# A nanobody on a MarR-family regulator: mutations and the modelled interface

An arginine directly beside an aspartate, in a loop between a helix and a strand, gives this site its character: opposite charges side by side. The target is a DNA-binding transcriptional regulator of the MarR family, from Sphingomonadales. The binder is a nanobody, numbered sequentially along the chain shown.

Target sequence: MSETVNTLEIAENASRHPASPEFLKLFYPFHYVVGEAMEKSLQGPTLSHHEAVILWMIHSEGPDRKSLPRKEIERLICSWYELGSPAVTKVLKRMATREKPLITILSSADSGREKTVFLTDEGEREVALMMERATHTIDQIIEGWGDKEIKAGLRFLAKVVERVEQFDSGAAV

Starting nanobody: EVQLVESGGGVVQPGGSLRLSCVASRIDVIINAMAWYRQTPGNQRDWLATIQTSGRKYYADSVKGRFTVSRDNAKNTVYLQMNSLRPEDTALYYCRDQDSDYWGQGTLVTVSS

The predicted pose of the binder on its target:
């Protein structure tokens, strides 16, 4: 089956913008190679993979950088990873019941059923260490690049993420 | 340095609407999480709404359904559309860069008949 070659030719012939096939060709190295390097930097020596992912989600997606609704954590994990709700519950419980807890889970006053996950002081310290490791890795990657090029790249990535969120339910939240 | 300039405040009757603007310089509103807060005299600043870098929006329960945060990346501006205003919405409204803890000077909204 030589479908890969035919698929590339069809995509190029049907493309409305000449950059679309080039964006597609870059998907694998950016998503998997760069993504895994970043996740390893974030995880560091003391966190499990899912603990690091959850801490990062709270920091990066939380409206105050310190808390995120439990349902949002579940939605993001299902979207980004193949981890079901019972497994998310187990990881959150482990994080909340460590000798030095990383999170606290509190009920919302609004519904009583909605729960919000908050970083503890120890959770915030771990996020700070995650940021130090990740930014060190990023500094090595961008070493020698000009500030204008770096800024343009950041704007491009931000615009891509915003557009994709609109496909899903960005307006609904 | 980073500057955030709020505008659009004023006096409005209950049930009315206002649109606040926050023009940013030295940061890009698409790269940073941007938020609106309000403060009444003698009280701490209350969080109202955040627009994340992803475009995802979050609201405090007290304003959900009445207020809408948005941004115009080309103008480097964040907006707060306030509808169905009530006297308890009277406050000084601030724009904040959540990532760098930078604040604007505030714009006054007064809701009274």
């Amino acid at each position: 089956m030589s479908e890969t070659v035919n698929t590339l030719e069809i995509a190029e012939n049907a493309s409305r913008h000449p950059a679309s096939p080039e964006f597609l060709k870059l998907f694998y190295p950016f998503h998997y190679v760069v993504g895994e390097a970043m996740e390893k930097s974030l995880q560091g020596p003391t966190l499990s993979h899912h603990e690091a992912v959850i801490l990062w989600m709270i920091h990066s997606e939380g409206p105050d950088r310190k808390s995120l609704p439990r349902k949002e954590i579940e939605r993001l994990i299902c979207s980004w990873y193949e981890l079901g709700s019972p497994a998310v519950t187990k990881v959150l419980k482990r994080m909340a019941t460590r000798e030095k807890p990383l999170i606290t889970i509190l009920s919302s006053a609004d519904s009583g059923r909605e729960k919000t996950v908050f970083l503890t002081d120890e959770g915030e310290r771990e996020v700070a260490l995650m940021m130090e490791r990740a930014t060190h890795t990023i500094d090595q990657i961008i070493e020698g690049w000009g500030d204008k090029e770096i800024k343009a790249g950041l704007r491009f990535l931000a615009k891509v993420v915003e557009r994709v969120e609109q496909f899903d339910s960005g307006a609904a939240v | 340095e980073v500057q955030l300039v709020e505008s659009g405040g004023g006096v409005v009757q209950p049930g009315g609407s206002l649109r606040l603007s926050c023009v940013a310089s030295r940061i890009d509103v698409i790269i940073n999480a941007m938020a609106w807060y309000r403060q009444t005299p003698g009280n701490q600043r209350d969080w109202l709404a955040t627009i994340q870098t992803s475009g995802r929006k979050y609201y405090a329960d007290s304003v959900k359904g009445r207020f809408t945060v948005s941004r115009d990346n080309a103008k480097n501006t964040v907006y707060l559309q306030m509808n169905s205003l009530r006297p308890e919405d009277t406050a000084l409204y601030y724009c904040r860069d959540q990532d760098s803890d930078y604040w604007g000077q505030g714009t006054l909204v007064t809701v009274s008949s």

Every structure and every change in binding here is computed, not measured. The starting design, which is the first current lead, has no reliably modelled placement on the target.

## Asp28 to Tyr, Ile31 to Tyr, Ser54 to Asn

Scoring Asp28 to Tyr, Ile31 to Tyr and Ser54 to Asn together suggests poorer predicted binding to the target, so the current lead stays. The first two mutations put aromatic rings in CDR1, one of them replacing an acid; the third enlarges a small polar residue in CDR2. Neither design has a dependable pose, so the contacts cannot explain the loss.

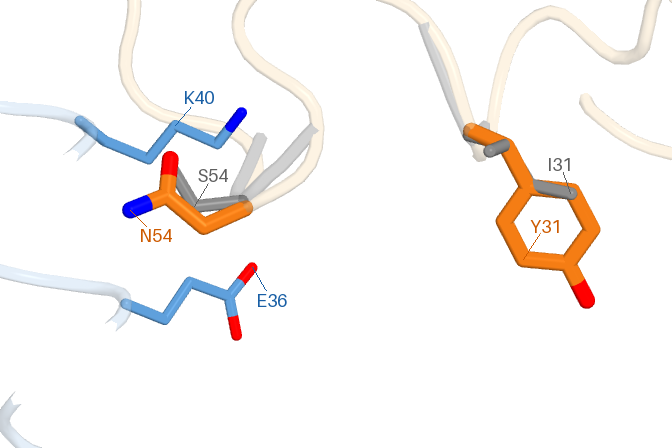
Close-up of Ser54 to Asn and Ile31 to Tyr, with the old side chains gray, the new ones orange and the target's Glu36 and Lys40 blue. Each close-up shows one of several predicted models, with close polar atoms joined by dashes; some don't hold up in repeat predictions, and the text doesn't count them.

## Ile30 to Glu, Gln52 to Val, Ser54 to Tyr

The binder bearing Ile30 to Glu, Gln52 to Val and Ser54 to Tyr is predicted to stick to the target worse than the current lead, which is kept. In CDR1, a greasy side chain becomes an acid. In CDR2, a polar amide becomes a hydrocarbon and a small serine becomes a bulky ring. With no trustworthy contacts before or after, the cause stays open.

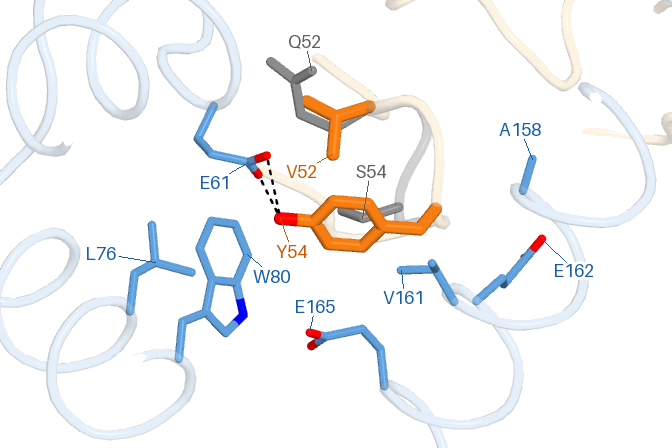
Close-up of Ser54 to Tyr and Gln52 to Val, with the target's Glu61, Leu76, Trp80, Ala158, Val161, Glu162 and Glu165.

## Asp28 to Glu, Ile30 to Met, Gln98 to Leu

For the variant with Asp28 to Glu, Ile30 to Met and Gln98 to Leu, the predicted strength of binding persists, and the current lead is unchanged. The two CDR1 mutations are conservative: an acid stays an acid, and a hydrophobic residue stays hydrophobic. The CDR3 mutation trades a polar side chain for a greasy one. The pose is still unreliable, so equal scores do not show that these positions are unimportant.

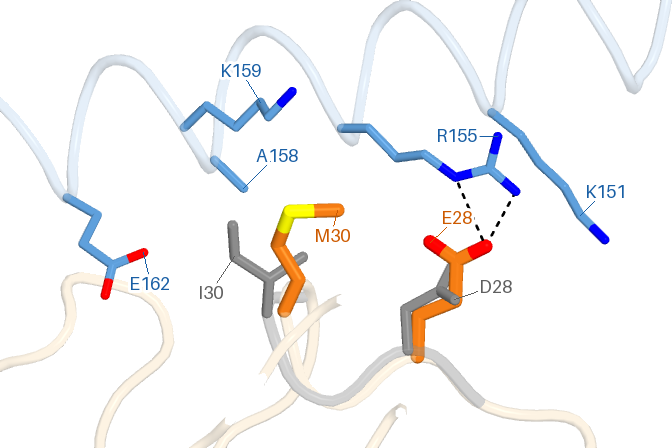
Close-up of Ile30 to Met and Asp28 to Glu, with the target's Lys151, Arg155, Ala158, Lys159 and Glu162.

## Ile31 to Thr, Tyr58 to Met, Asp99 to Lys

Swapping in Ile31 to Thr, Tyr58 to Met and Asp99 to Lys is predicted to leave an equally good binder of the target, and nothing is carried forward. CDR1 loses a hydrophobic side chain, CDR2 loses an aromatic ring, and CDR3 has a charge reversed. Such large chemical changes might be expected to matter, but no confident placement shows what these residues face.

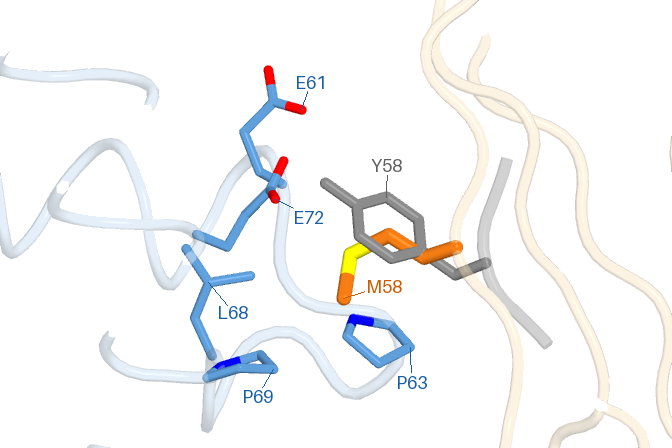
Close-up of Tyr58 to Met, with the target's Glu61, Pro63, Leu68, Pro69 and Glu72.

## Ser54 to Pro, Gly55 to Tyr, Lys57 to Arg

With Ser54 to Pro, Gly55 to Tyr and Lys57 to Arg, this binder is predicted to grip the target worse, and the current lead stands. All three mutations fall in CDR2. Proline and tyrosine replace two small residues, while arginine preserves the positive charge at 57. Proline restricts a backbone and glycine loosens one, so the loop's shape may suffer, though no reliable contacts test that idea.

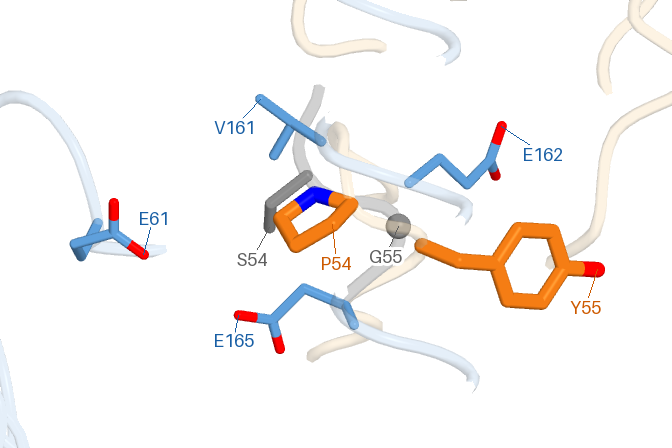
Close-up of Ser54 to Pro and Gly55 to Tyr, with the target's Glu61, Val161, Glu162 and Glu165.

## Ile30 to Met, Thr53 to Val, Tyr58 to Trp

Scoring Ile30 to Met, Thr53 to Val and Tyr58 to Trp suggests better predicted binding to the target, and this design becomes the current lead. It also has a confident pose. Met30 in CDR1 lies against the target's Arg155 and Lys159, and Val53 in CDR2 against Ala158. Trp58 covers Pro63, Leu68, Pro69 and Glu72 and hydrogen-bonds to the backbone of Glu61. A large aromatic probably suits this proline- and leucine-lined patch, but the three mutations are not separated.

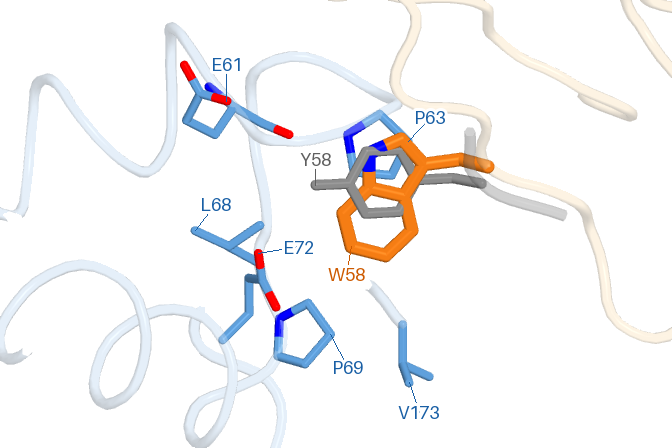
Close-up of Tyr58 to Trp, with the target's Glu61, Pro63, Leu68, Pro69, Glu72 and Val173.

## Gln52 to Ala, Val53 to Arg, Ser54 to Val

The binder bearing Gln52 to Ala, Val53 to Arg and Ser54 to Val is predicted to stick to the target far worse than the current lead, which is retained. In that lead, Gln52 hydrogen-bonds to the target's Arg65 and to the backbone of Glu61, Val53 contacts Ala158, and Ser54 rests on Glu165. The variant loses its confident pose. Alanine cannot replace the glutamine's side-chain hydrogen bonds, which may contribute to the loss.

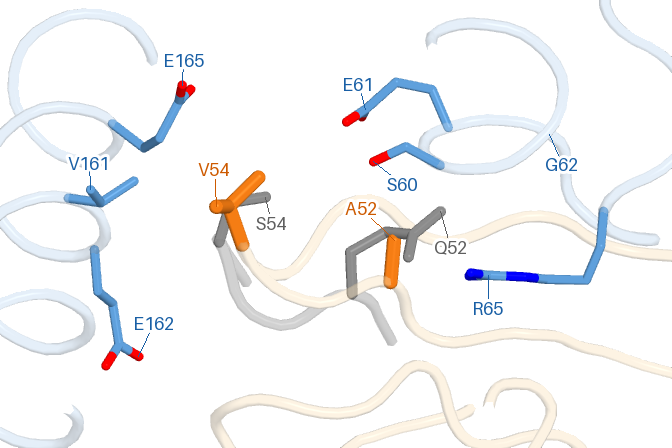
Close-up of Ser54 to Val and Gln52 to Ala, with the target's Ser60, Glu61, Gly62, Arg65, Val161, Glu162 and Glu165.

## Asp28 to Lys, Ile31 to Leu, Gly55 to Asn

For the variant with Asp28 to Lys, Ile31 to Leu and Gly55 to Asn, the predicted strength of binding shrinks greatly, so the current lead remains. There, Asp28 forms a salt bridge with the target's Arg155, Ile31 contacts Leu154 and Arg155, and Gly55 only grazes Glu162. No confident pose survives the changes. A lysine at 28 would bring positive charge towards Arg155, a plausible source of repulsion.

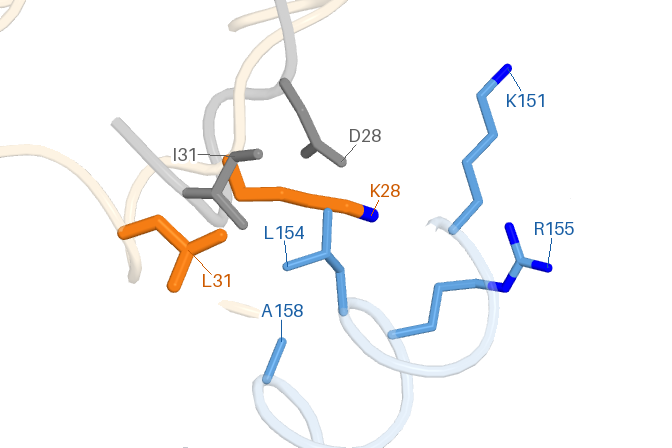
Close-up of Ile31 to Leu and Asp28 to Lys, with the target's Lys151, Leu154, Arg155 and Ala158.

## Asp28 to Glu, Thr50 to Gln, Gln98 to Leu

Swapping in Asp28 to Glu, Thr50 to Gln and Gln98 to Leu is predicted to leave a far stronger binder of the target, and all three mutations join the current lead. Glu28 keeps the salt bridge with Arg155. Thr50 had bonded to the backbone of Pro63; Gln50 instead reaches the backbones of Gly62 and Asp64, still touching Pro63. Leu98 gives up a bond to the Pro63 backbone and lies against Arg65. The binder's Tyr37 and Trp47 now meet Asp64, while Gln52 loses its bonds to Glu61 and Arg65. Glutamine's longer polar side chain may help at 50, but the gain belongs to the set.

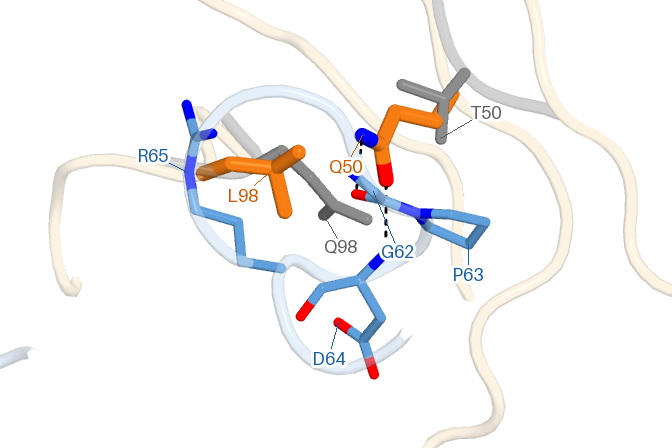
Close-up of Thr50 to Gln and Gln98 to Leu, with the target's Gly62, Pro63, Asp64 and Arg65.

## Glu28 to Trp, Ile31 to Tyr, Gln52 to Lys

With Glu28 to Trp, Ile31 to Tyr and Gln52 to Lys, this binder is predicted to grip the target far worse, and the current lead is kept. It has Glu28 paired with the target's Arg155, Ile31 against Leu154, and Gln52 bonded to the backbone of Ser60. The variant has no dependable pose. Tryptophan carries no negative charge to pair with Arg155, which is one likely cost among three changes.

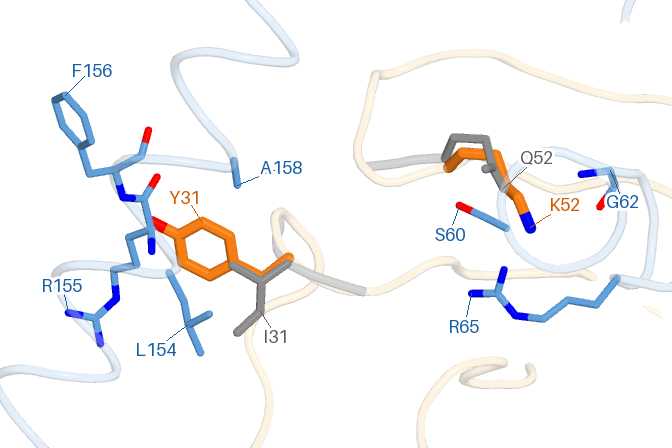
Close-up of Gln52 to Lys and Ile31 to Tyr, the variant laid onto the earlier design's pose, with the target's Ser60, Gly62, Arg65, Leu154, Arg155, Phe156 and Ala158.

## Glu28 to Pro, Ile31 to Leu, Leu98 to Gly

Scoring Glu28 to Pro, Ile31 to Leu and Leu98 to Gly suggests much poorer predicted binding to the target, so none is adopted. The mutations replace the residue paired with Arg155, the one touching Leu154, and the CDR3 leucine lying on Arg65. The confident pose disappears. Proline has no charge and glycine no side chain, so two of these contacts probably cannot be rebuilt.

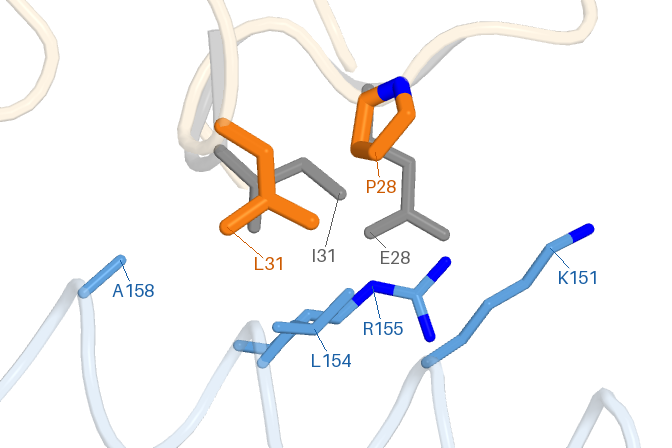
Close-up of Ile31 to Leu and Glu28 to Pro, with the target's Lys151, Leu154, Arg155 and Ala158.

## Gln50 to Thr, Gln52 to Arg, Lys57 to Thr

The binder bearing Gln50 to Thr, Gln52 to Arg and Lys57 to Thr is predicted to stick to the target far worse than the current lead, which stays in place. Here the pose survives. Thr50 returns to the Pro63 backbone, losing the bonds to Gly62 and Asp64. Arg52 leaves the Ser60 backbone and lies on Glu61. Position 57 has no steady target contact either way. Tyr37 and Trp47 lose Asp64, although Trp58 gains Glu72. Threonine's shorter side chain may explain part of the lost network.

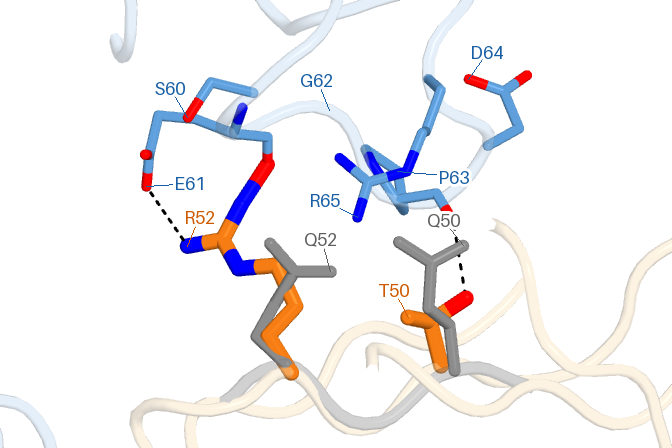
Close-up of Gln52 to Arg and Gln50 to Thr, with the target's Ser60, Glu61, Gly62, Pro63, Asp64 and Arg65.

## Asp99 to Ser, Ser100 to Leu, Asp101 to Asn

For the variant with Asp99 to Ser, Ser100 to Leu and Asp101 to Asn, the predicted strength of binding grows, and these CDR3 mutations are carried forward. This comes despite a loss: Asp99 had a salt bridge with the target's Arg65, which Ser99 scarcely meets. Positions 100 and 101 lack steady contacts before and after. Elsewhere, Arg96 gains a salt bridge with Asp64, the backbone of Leu98 bonds to Arg65, and Ile31 reaches Arg155. These gains may outweigh the lost pair, but the contacts do not show which mutation brings them.

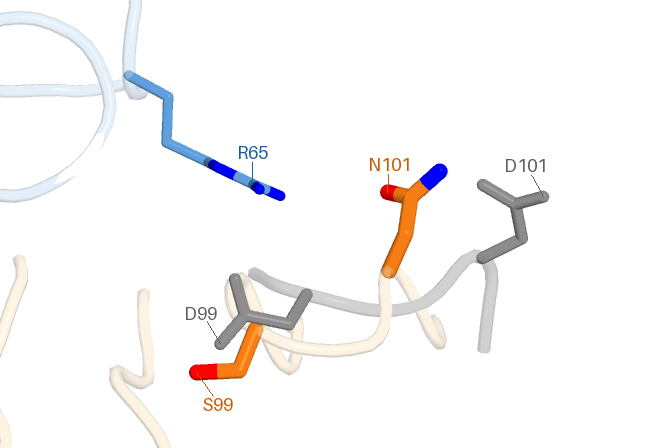
Close-up of Asp99 to Ser and Asp101 to Asn, with the target's Arg65.

## Ile31 to Val, Arg56 to Phe, Leu98 to Ile

Swapping in Ile31 to Val, Arg56 to Phe and Leu98 to Ile is predicted to leave a far weaker binder of the target, and the current lead holds. Val31 still touches Leu154 and Arg155, and Ile98 keeps its contacts with Arg65 while adding Asp64. The clear loss is at 56, where arginine forms a salt bridge with Glu72 and covers Val173, despite lying near the like-charged Arg75. Phe56 only brushes Glu165. Losing the positive charge is the likeliest contributor, though not an isolated one.

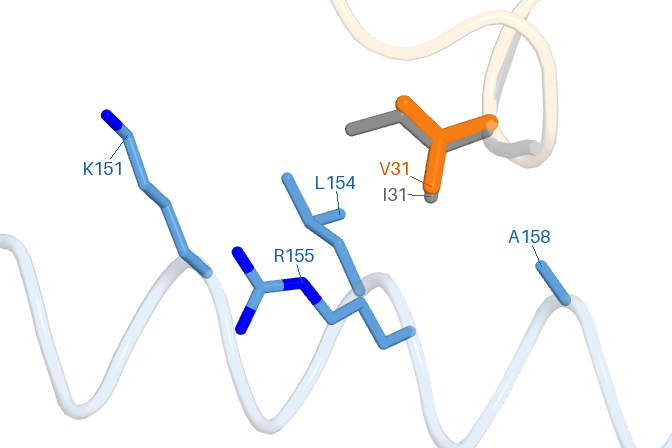
Close-up of Ile31 to Val, with the target's Lys151, Leu154, Arg155 and Ala158.

## Glu28 to Tyr, Arg56 to Lys, Arg96 to His

With Glu28 to Tyr, Arg56 to Lys and Arg96 to His, this binder is predicted to grip the target worse, and no mutation is kept. Tyr28 swaps the Arg155 salt bridge for contact with Lys151. Lys56 retains the positive charge but hardly meets Glu72, and His96 loses the salt bridge with Asp64. Ile31 gains Ala158. Three weakened charge pairings plausibly outweigh that gain.

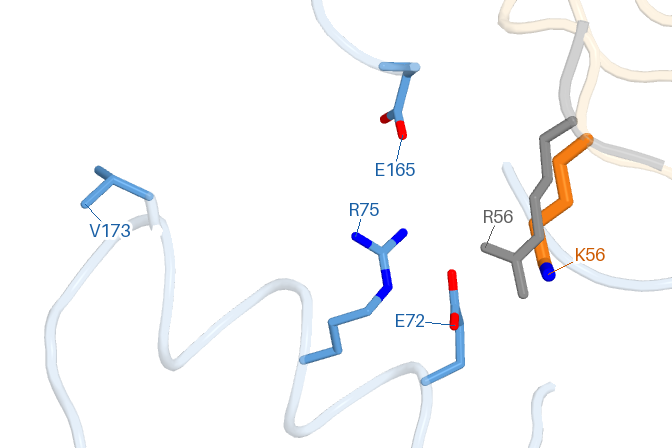
Close-up of Arg56 to Lys, with the target's Glu72, Arg75, Glu165 and Val173.

## The overall best design

The best design overall is the one that took up Asp99 to Ser, Ser100 to Leu and Asp101 to Asn, on top of the two earlier sets carried forward. It is predicted to bind far better than the starting design, with a confident modelled interface.

Final nanobody: EVQLVESGGGVVQPGGSLRLSCVASRIEVMINAMAWYRQTPGNQRDWLAQIQVSGRKWYADSVKGRFTVSRDNAKNTVYLQMNSLRPEDTALYYCRDLSLNYWGQGTLVTVSS

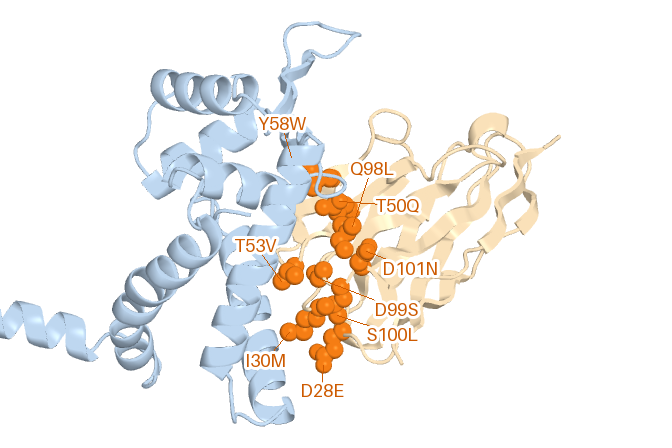
The whole final complex, with the target pale blue, the binder pale orange and the side chains that differ from the start as orange spheres.

## What this target wants from a binder

The predictions favor an acid at binder position 28 to pair with the target's Arg155; aspartate and glutamate both do so, while lysine, tryptophan, proline and tyrosine appear only in losing sets. Nearby, they favor hydrophobic residues: Met30, Ile31 and Val53. Valine at 31 keeps its contacts, so that change is not clearly harmful.

In CDR2, the favored pattern is glutamine at 50 and 52 for the backbone around Ser60 to Asp64, small residues at 54 and 55, and tryptophan at 58 over Pro63, Leu68 and Pro69. Arginine at 56 suits Glu72; neither phenylalanine nor lysine reproduces its contacts.

Around the paired charges of the loop, Arg96 answers Asp64 and Leu98 lies on Arg65. In the framework, Tyr37 and Trp47 support the Asp64 contact, and Arg71 pairs with Glu162. An acid at 99 seems dispensable despite its salt bridge.

The things to avoid are positive charge near Arg155, loss of the arginines facing Glu72 and Asp64, and bulky replacements at 54 and 55. Because mutations always came in threes, these remain modelled preferences for the combinations, not proven effects of single residues.